Reshaping a minibinder for a gamma carbonic anhydrase family protein

The target, a bacterial gamma carbonic anhydrase family protein: MTLTERLDYHLGKTPEIHPDAYVSPQATLIGDVTLKAFSSIWPGAVLRGDINSIAIGEGSNVQDGSIVHLADDYGVEVGDYVTIGHLAMIHACAIGDEALIGMHSTILDGAVIGPRSIVGAKALVTKNFQAPEGSVIMGVPGKIVKTLTVAEQSKLRAWAEKYVEVSAAFKQRKI

The starting binder, 77 residues long: SNEILDNAIEYVKSLDLEEMKEDPEYFEFELEILESVAEDAIADAKEDIENGEAEDVEEYEEGIEKAKELQEVIAQL

Here is the predicted structure of the unmutated complex.
């Protein structure tokens, strides 16, 4: 597809927001964005699906001031019950279910973060980085410093579930 | 490897106590994971030395000292 064709297709779409999702009035959603049930988008976050697609899975959160954008070859795919911390830069990548993405981190084009992985605060996940399930990635540039045990991986979903509960309270209060 | 430990040490030294106060449960969880990295590194290296599997004992002992440095920087928080 040409750039014009991508713009016509993706930017021409209205964000598709599940009725049970929460979107802050101060968030910006543009174009080809899909939010599944119980997902939440927090104040100052920007999801711009102008030349490719953004999908946010069930129960996942994109916290305050985080930016989600994409490239010609890669949209953004975020799985279920993922936590994306404040001021994260999420660019043209895939993030597996129940991952925990630390605040101020950056994930670049073609990176794949496996399910139940952790990207540490301030980490830089470089282009085409491939992190298997249960990886802990830290630093600039990001390196895998540990593989989580099954028991440790089982604890990650709770971070997103807390945000499902908090977002329900915000939604109820219409704030 | 020492590269993994060096990256973890650099990360912990970069943490700002004011930022940690914004979400202390998150940072405590993250630091527990890093403590386990240090503990595993020490245990594995000591086992290899003891079993005669360490080709360069001095290099293994250097790794142990790096892992202890990680424990120290975590403890100072």
């Amino acid at each position: 597809m040409t750039l014009t064709e991508r713009l016509d297709y993706h930017l021409g779409k209205t964000p598709e927001i599940h009725p049970d999702a929460y979107v802050s009035p101060q968030a910006t959603l543009i174009g080809d964005v899909t939010l599944k049930a119980f997902s939440s988008i927090w104040p100052g976050a920007v999801l711009r699906g102008d030349i490719n697609s953004i999908a946010i899975g069930e129960g996942s959160n994109v916290q305050d001031g985080s930016i989600v954008h994409l490239a010609d070859d890669y949209g953004v795919e975020v799985g279920d019950y993922v936590t994306i911390g404040h001021l994260a830069m999420i660019h043209a990548c895939a993030i597996g279910d129940e991952a925990l993405i630390g605040m101020h981190s950056t994930i670049l084009d073609g990176a794949v973060i496996g399910p139940r992985s952790i990207v540490g605060a301030k980490a830089l996940v470089t282009k085409n980085f491939q992190a298997p399930e249960g990886s802990v990635i830290m630093g600039v540039p990001g390196k895998i410093v540990k593989t989580l045990t099954v028991a440790e991986q089982s604890k990650l979903r709770a971070w997103a579930e807390k945000y499902v509960e908090v977002s329900a309270a915000f939604k109820q209060r219409k704030i | 490897s020492n590269e993994i430990l060096d990256n973890a040490i650099e990360y912990v030294k970069s943490l700002d106590l004011e930022e940690m106060k914004e979400d202390p449960e998150y940072f405590e969880f993250e630091l527990e994971i890093l403590e386990s990295v240090a503990e595993d590194a020490i245990a594995d290296a000591k086992e290899d030395i003891e079993n005669g599997e360490a080709e360069d004992v001095e290099e293994y002992e250097e790794g142990i000292e790096k892992a202890k440095e990680l424990q120290e920087v975590i403890a100072q928080l």

The site combines target strands (Val136, Met138, Lys143 to Lys146), loops (Leu100, Met103, Ile118 to Lys122) and a helix (Leu156, Trp159). The binder meets it mainly with helix 1, helix 3 and the loop preceding helix 3. All structures and binding outcomes here are computed, and none has been checked by experiment.

Round 1. What does I4T/F27I/I33Y/L34V do? The binder's Ile4, Phe27, Ile33 and Leu34 touch target Val145, Met103, Val136 and Met138, respectively.

Result: Predicted binding is reduced, and no reliable pose emerges. Four hydrophobic contacts change together, so none can be singled out.

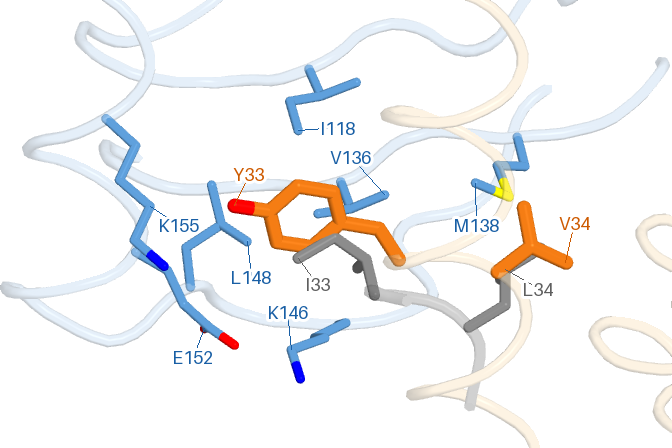
I33Y/L34V near target Val136 and Met138, with old side chains gray, new ones orange and target residues blue. The close-ups each come from a single predicted structure, whose polar contacts are dashed; the description keeps to bonds found in a majority of the models.

Round 2. How does F29Y/L34F fare? On binder helix 3, Phe29 lies against target Leu100, Ile118, Leu156 and Trp159, and Leu34 against target Met138.

Result: The variant is expected to be a weaker binder. Its placement is uncertain, leaving open which larger side chain is responsible.

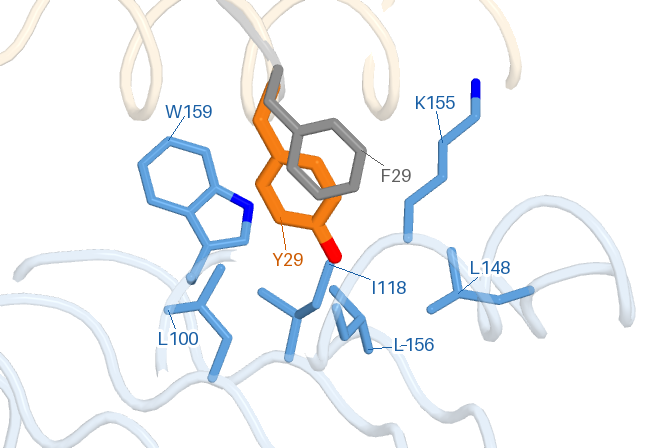
F29Y overlaid near target Ile118, Leu156 and Trp159.

Round 3. What about I33A/V37L? Binder Ile33 touches target Val136, and binder Val37 touches target Lys146.

Result: Predicted binding is greatly reduced, with no dependable pose. Alanine may leave a gap, or leucine may fit poorly.

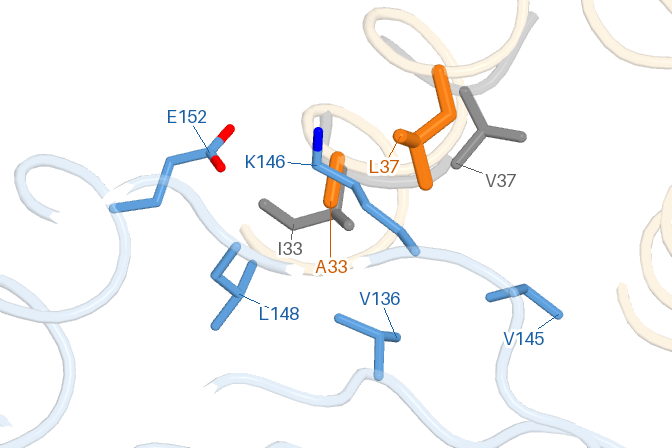
I33A/V37L overlaid near target Val136, Val145 and Lys146.

Round 4. What follows from E19A/E25P? The binder's Glu19 and Glu25 form salt bridges with target Lys122 and Lys162, respectively.

Result: The pair is expected to hurt, so the start remains the running best. The binder cannot be placed reliably, perhaps because both bridges go without compensation.

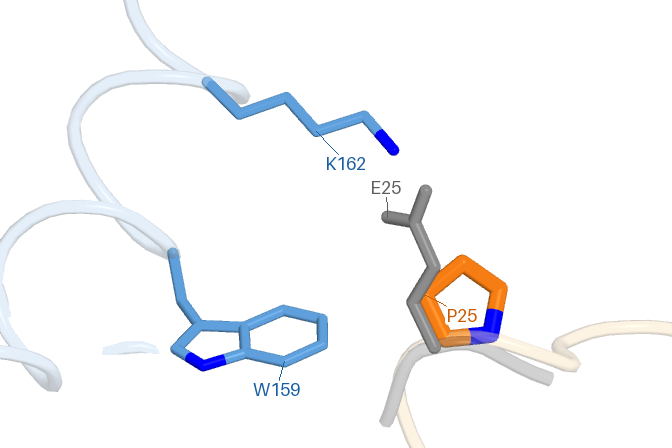
E25P near target Trp159 and Lys162.

Round 5. How does E25P/F27N compare? In the binder's loop, Glu25 pairs with target Lys162 and Phe27 rests on target Met103.

Result: Predicted binding is greatly improved, and this becomes the running best. The pose shifts, with Pro25 grazing target Ala121 and Asn27 meeting target Trp159. Binder Asn7 gains a hydrogen bond to the backbone of target Ile144 and contact with Val145, while binder Ile4 also reaches Ile144. Binder Tyr11 leaves target Ala121, and binder Tyr26 leaves target Leu100 and Trp159. A stiffer, less bulky loop may seat helix 1 better, though neither mutation is isolated.

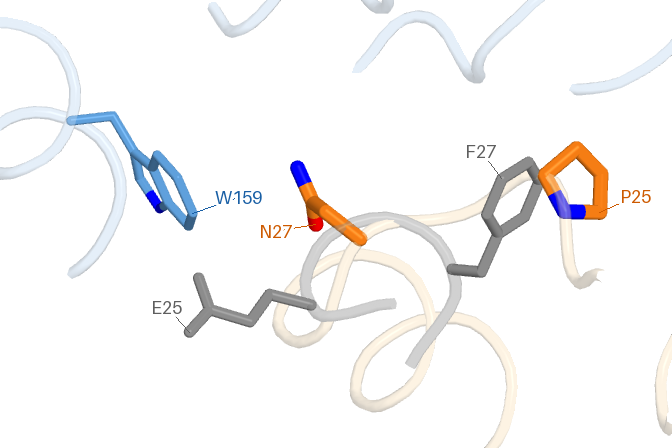
E25P/F27N beside target Trp159, with the binders superimposed.

Round 6. What does N7V/E50A change? Binder Asn7 touches target Lys143 and Val145 and bonds to the Ile144 backbone. Binder Glu50 has no lasting target contact.

Result: A much weaker binder is expected, and its pose is unresolved. Valine's side chain cannot hydrogen bond, which may contribute.

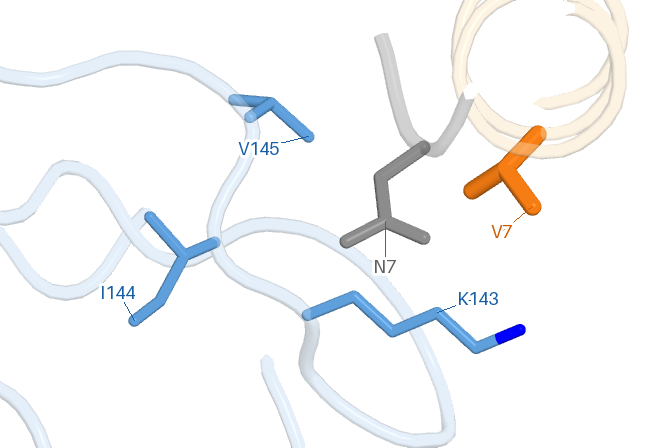
N7V overlaid near target Lys143, Ile144 and Val145.

Round 7. And P25E/E35L? Binder Pro25 only brushes target Ala121, and binder Glu35 makes no regular contact.

Result: These mutations are expected to hurt badly. No clear pose forms, and the sparse original contacts do not explain why.

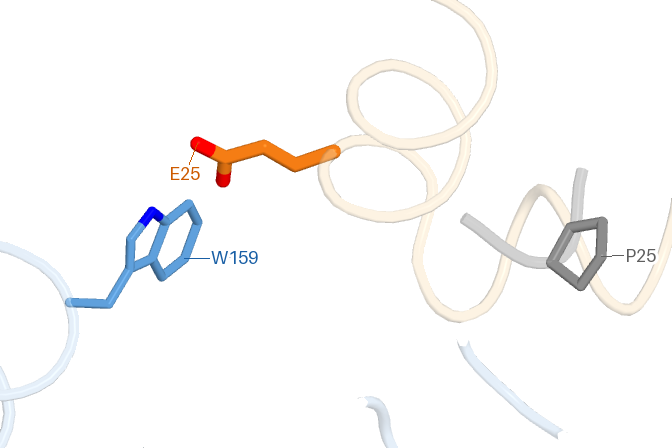
P25E overlaid near target Trp159.

Round 8. What happens with N7V/P25E? It replaces binder Asn7, bonded to target Ile144, and binder Pro25, at the edge of target Ala121.

Result: Predicted binding is reduced. In a shifted pose, Val7 touches target Met138 and Val145, and Glu25 skims target Trp159. Binder Ile4 loses target Ile144, while binder Tyr11 and Tyr26 regain target Ala121 and Leu100, suggesting a partial return to the starting arrangement. The larger losses in rounds 6 and 7 may therefore also involve E50A and E35L.

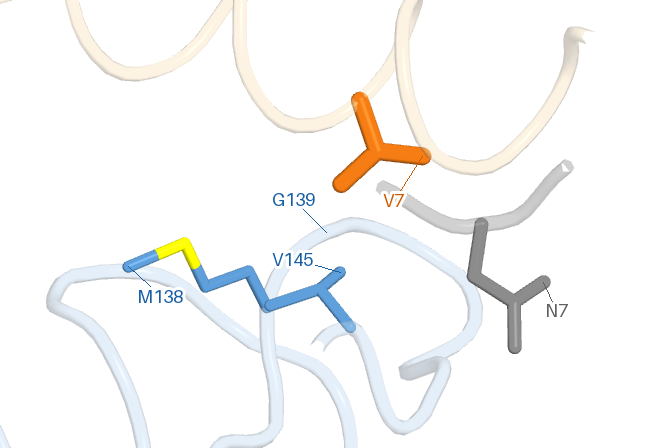
N7V near target Met138 and Val145, with the binders superimposed.

Round 9. Where does N7Y/I33L lead? Binder Asn7 bonds to the target strand at Ile144, and binder Ile33 nestles among target Ile118, Val136 and Leu148.

Result: Predicted binding is sharply reduced, without a trustworthy pose. Tyrosine may be too bulky, or leucine's different branching may not suit its hydrophobic patch.

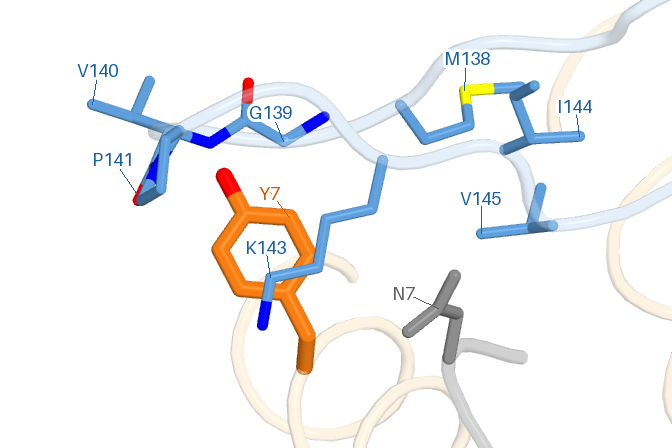
N7Y overlaid near target Lys143, Ile144 and Val145.

Round 10. What is the effect of Y11Q/D40Y? Binder Tyr11 covers target Met138 and Gly139, and binder Asp40 forms a salt bridge with target Lys146.

Result: This is expected to be a far weaker binder. Gln11 touches target Met138 and Val145, Tyr40 scarcely reaches Val145, and binder Leu34 gains contact with Met138. Losing the ring, the salt bridge or both probably outweighs these contacts.

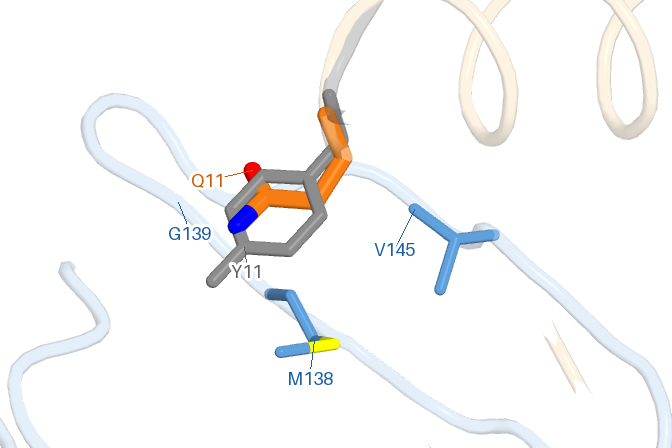
Y11Q near target Met138, Gly139 and Val145.

Round 11. How does N27V/F29I perform? Both binder residues touch target Trp159, and Phe29 also meets target Leu100, Ile118, Lys155 and Leu156.

Result: The change is expected to hurt greatly, and the binder finds no convincing position. Isoleucine may cover this broad patch less well than a ring, though Val27 could also matter.

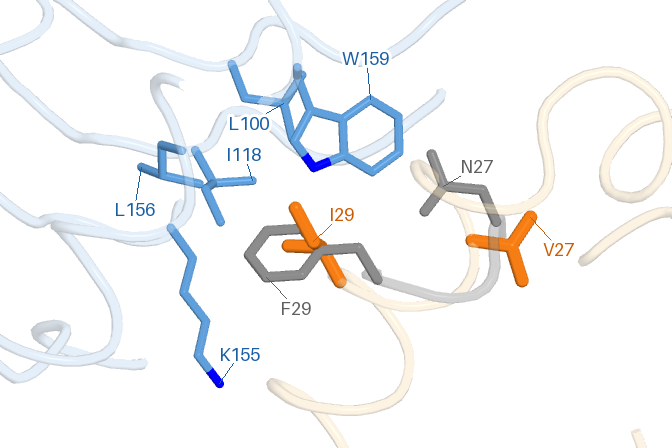
N27V/F29I near target Ile118, Leu156 and Trp159.

Round 12. What comes of Y11F/V37I? Binder Tyr11 lies over target Met138 and Gly139, and binder Val37 over target Val145 and Lys146.

Result: Predicted binding is improved, and both mutations join the running best. Phe11 keeps its neighbors and adds target Val145, while Ile37 retains valine's partners. Dropping a hydroxyl and adding a carbon plausibly tighten nonpolar packing around Val145.

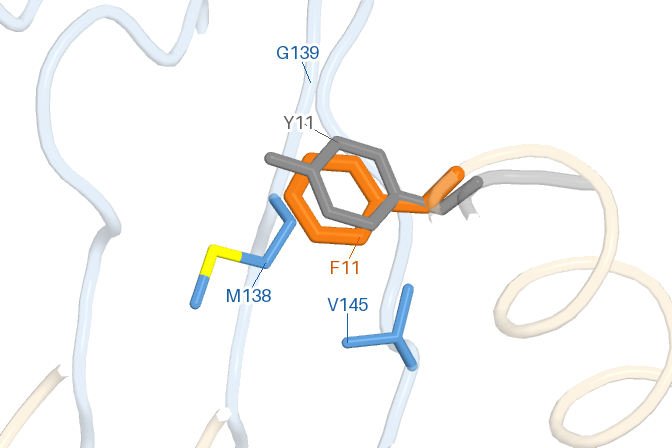
Y11F near target Met138, Gly139 and Val145.

Round 13. What about E10Y/I33R? Binder Glu10 forms a salt bridge with target Lys143, and binder Ile33 contacts target Ile118, Val136, Leu148 and Glu152.

Result: Predicted binding is much reduced. The binder adopts a different pose, where Arg33 hydrogen bonds to target Gln130 and Tyr10 has no consistent partner. The mostly hydrophobic patch probably accommodates arginine poorly, and the lost bridge may add to the cost.

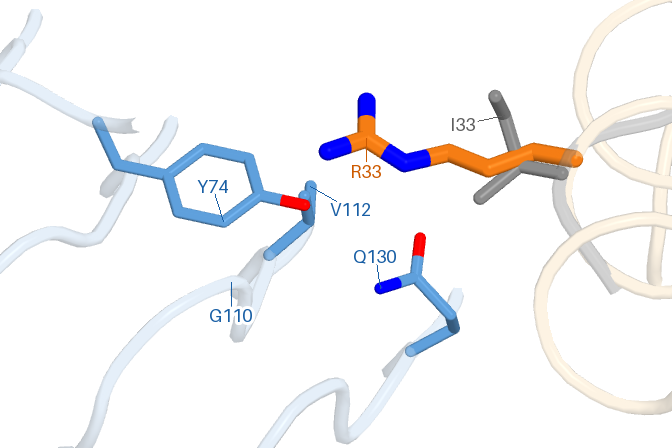
I33R near target Tyr74, Val112 and Gln130, with the binders superimposed.

Round 14. How does M20L/F29Y/D40E/E53D fare? Binder Phe29 touches target Ile118, Lys155, Leu156 and Trp159, and binder Asp40 pairs with target Lys146. The binder's Met20 and Glu53 lack stable target contacts.

Result: A stronger binder is expected, and all four mutations carry forward. Tyr29 keeps the ring's contacts and adds a hydrogen bond to the backbone of target Glu152. Glu40 preserves the bridge and lies along Lys146, though near the like charge of Glu152. Leu20 and Asp53 remain unengaged, so positions 29 and 40 are the likelier contributors. This also casts suspicion on L34F in round 2, although the background differs.

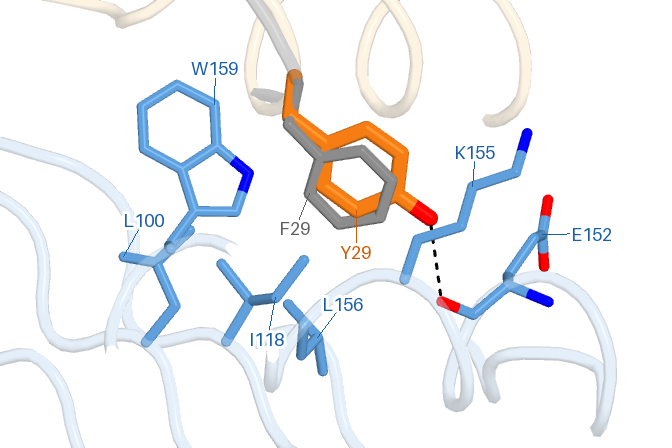
F29Y near target Glu152, Leu156 and Trp159.

Round 15. What does A8E/E19F do? Binder Ala8 lightly touches target Val145, and binder Glu19 now has no persistent partner.

Result: The pair is expected to hurt severely. Glu8 presses against Val145, while Phe19 stays unengaged. Binder Ile4 and Pro25 lose target Ile144 and Lys122, respectively, and binder Glu30 loses its hydrogen bond to the target Ala121 backbone. A charge against hydrophobic Val145 may unsettle the interface.

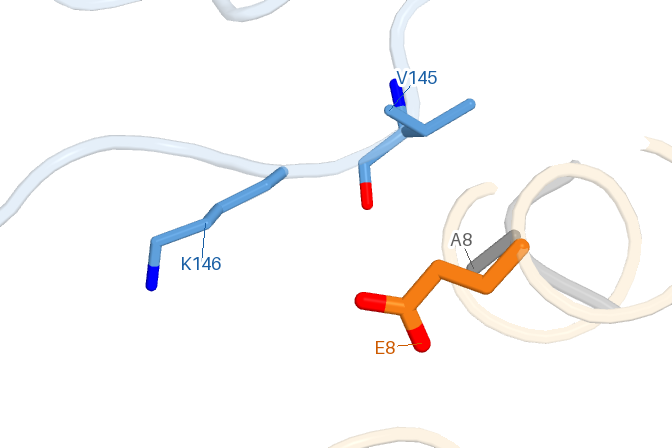
A8E near target Val145 and Lys146.

Round 16. How does I4L/F11D compare? Binder Ile4 touches target Ile144 and Val145, and binder Phe11 covers target Met138, Gly139 and Val145.

Result: Predicted binding is greatly reduced, and no credible pose appears. Aspartate on a nonpolar surface is a likely cause, though leucine may contribute.

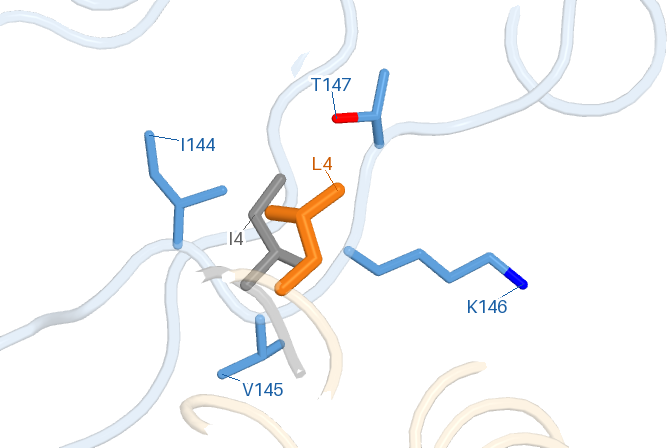
I4L near target Ile144 and Val145.

The best design overall comes from round 14. It carries Y11F/M20L/E25P/F27N/F29Y/V37I/D40E/E53D, has a confidently modelled interface, and is expected to be a much stronger binder than the start.

Its sequence: SNEILDNAIEFVKSLDLEELKEDPPYNEYELEILESIAEEAIADAKEDIENGDAEDVEEYEEGIEKAKELQEVIAQL

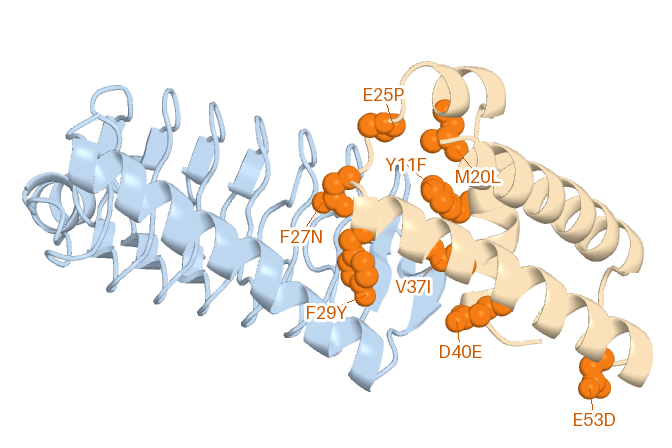
The final complex, with the target pale blue, the binder pale orange and side chains that differ from the start as orange spheres.

Against this target, the predictions favor hydrophobic cover for the strands and adjoining loops, supplied by binder Ile4, Phe11, Ile33, Leu34 and Ile37. They also favor hydrogen bonds to the target backbone from binder Asn7, Tyr29 and Glu30, with the tyrosine ring against the target helix, and Pro25 paired with Asn27 in the binder's loop. Acidic side chains at binder positions 10 and 40 complement target Lys143 and Lys146.

Because mutations come in groups, single-position lessons remain inferences. Still, the predictions argue against charges at binder positions 8, 11 and 33, replacing Asn7 or Ile33, and removing the rings at 11 and 29.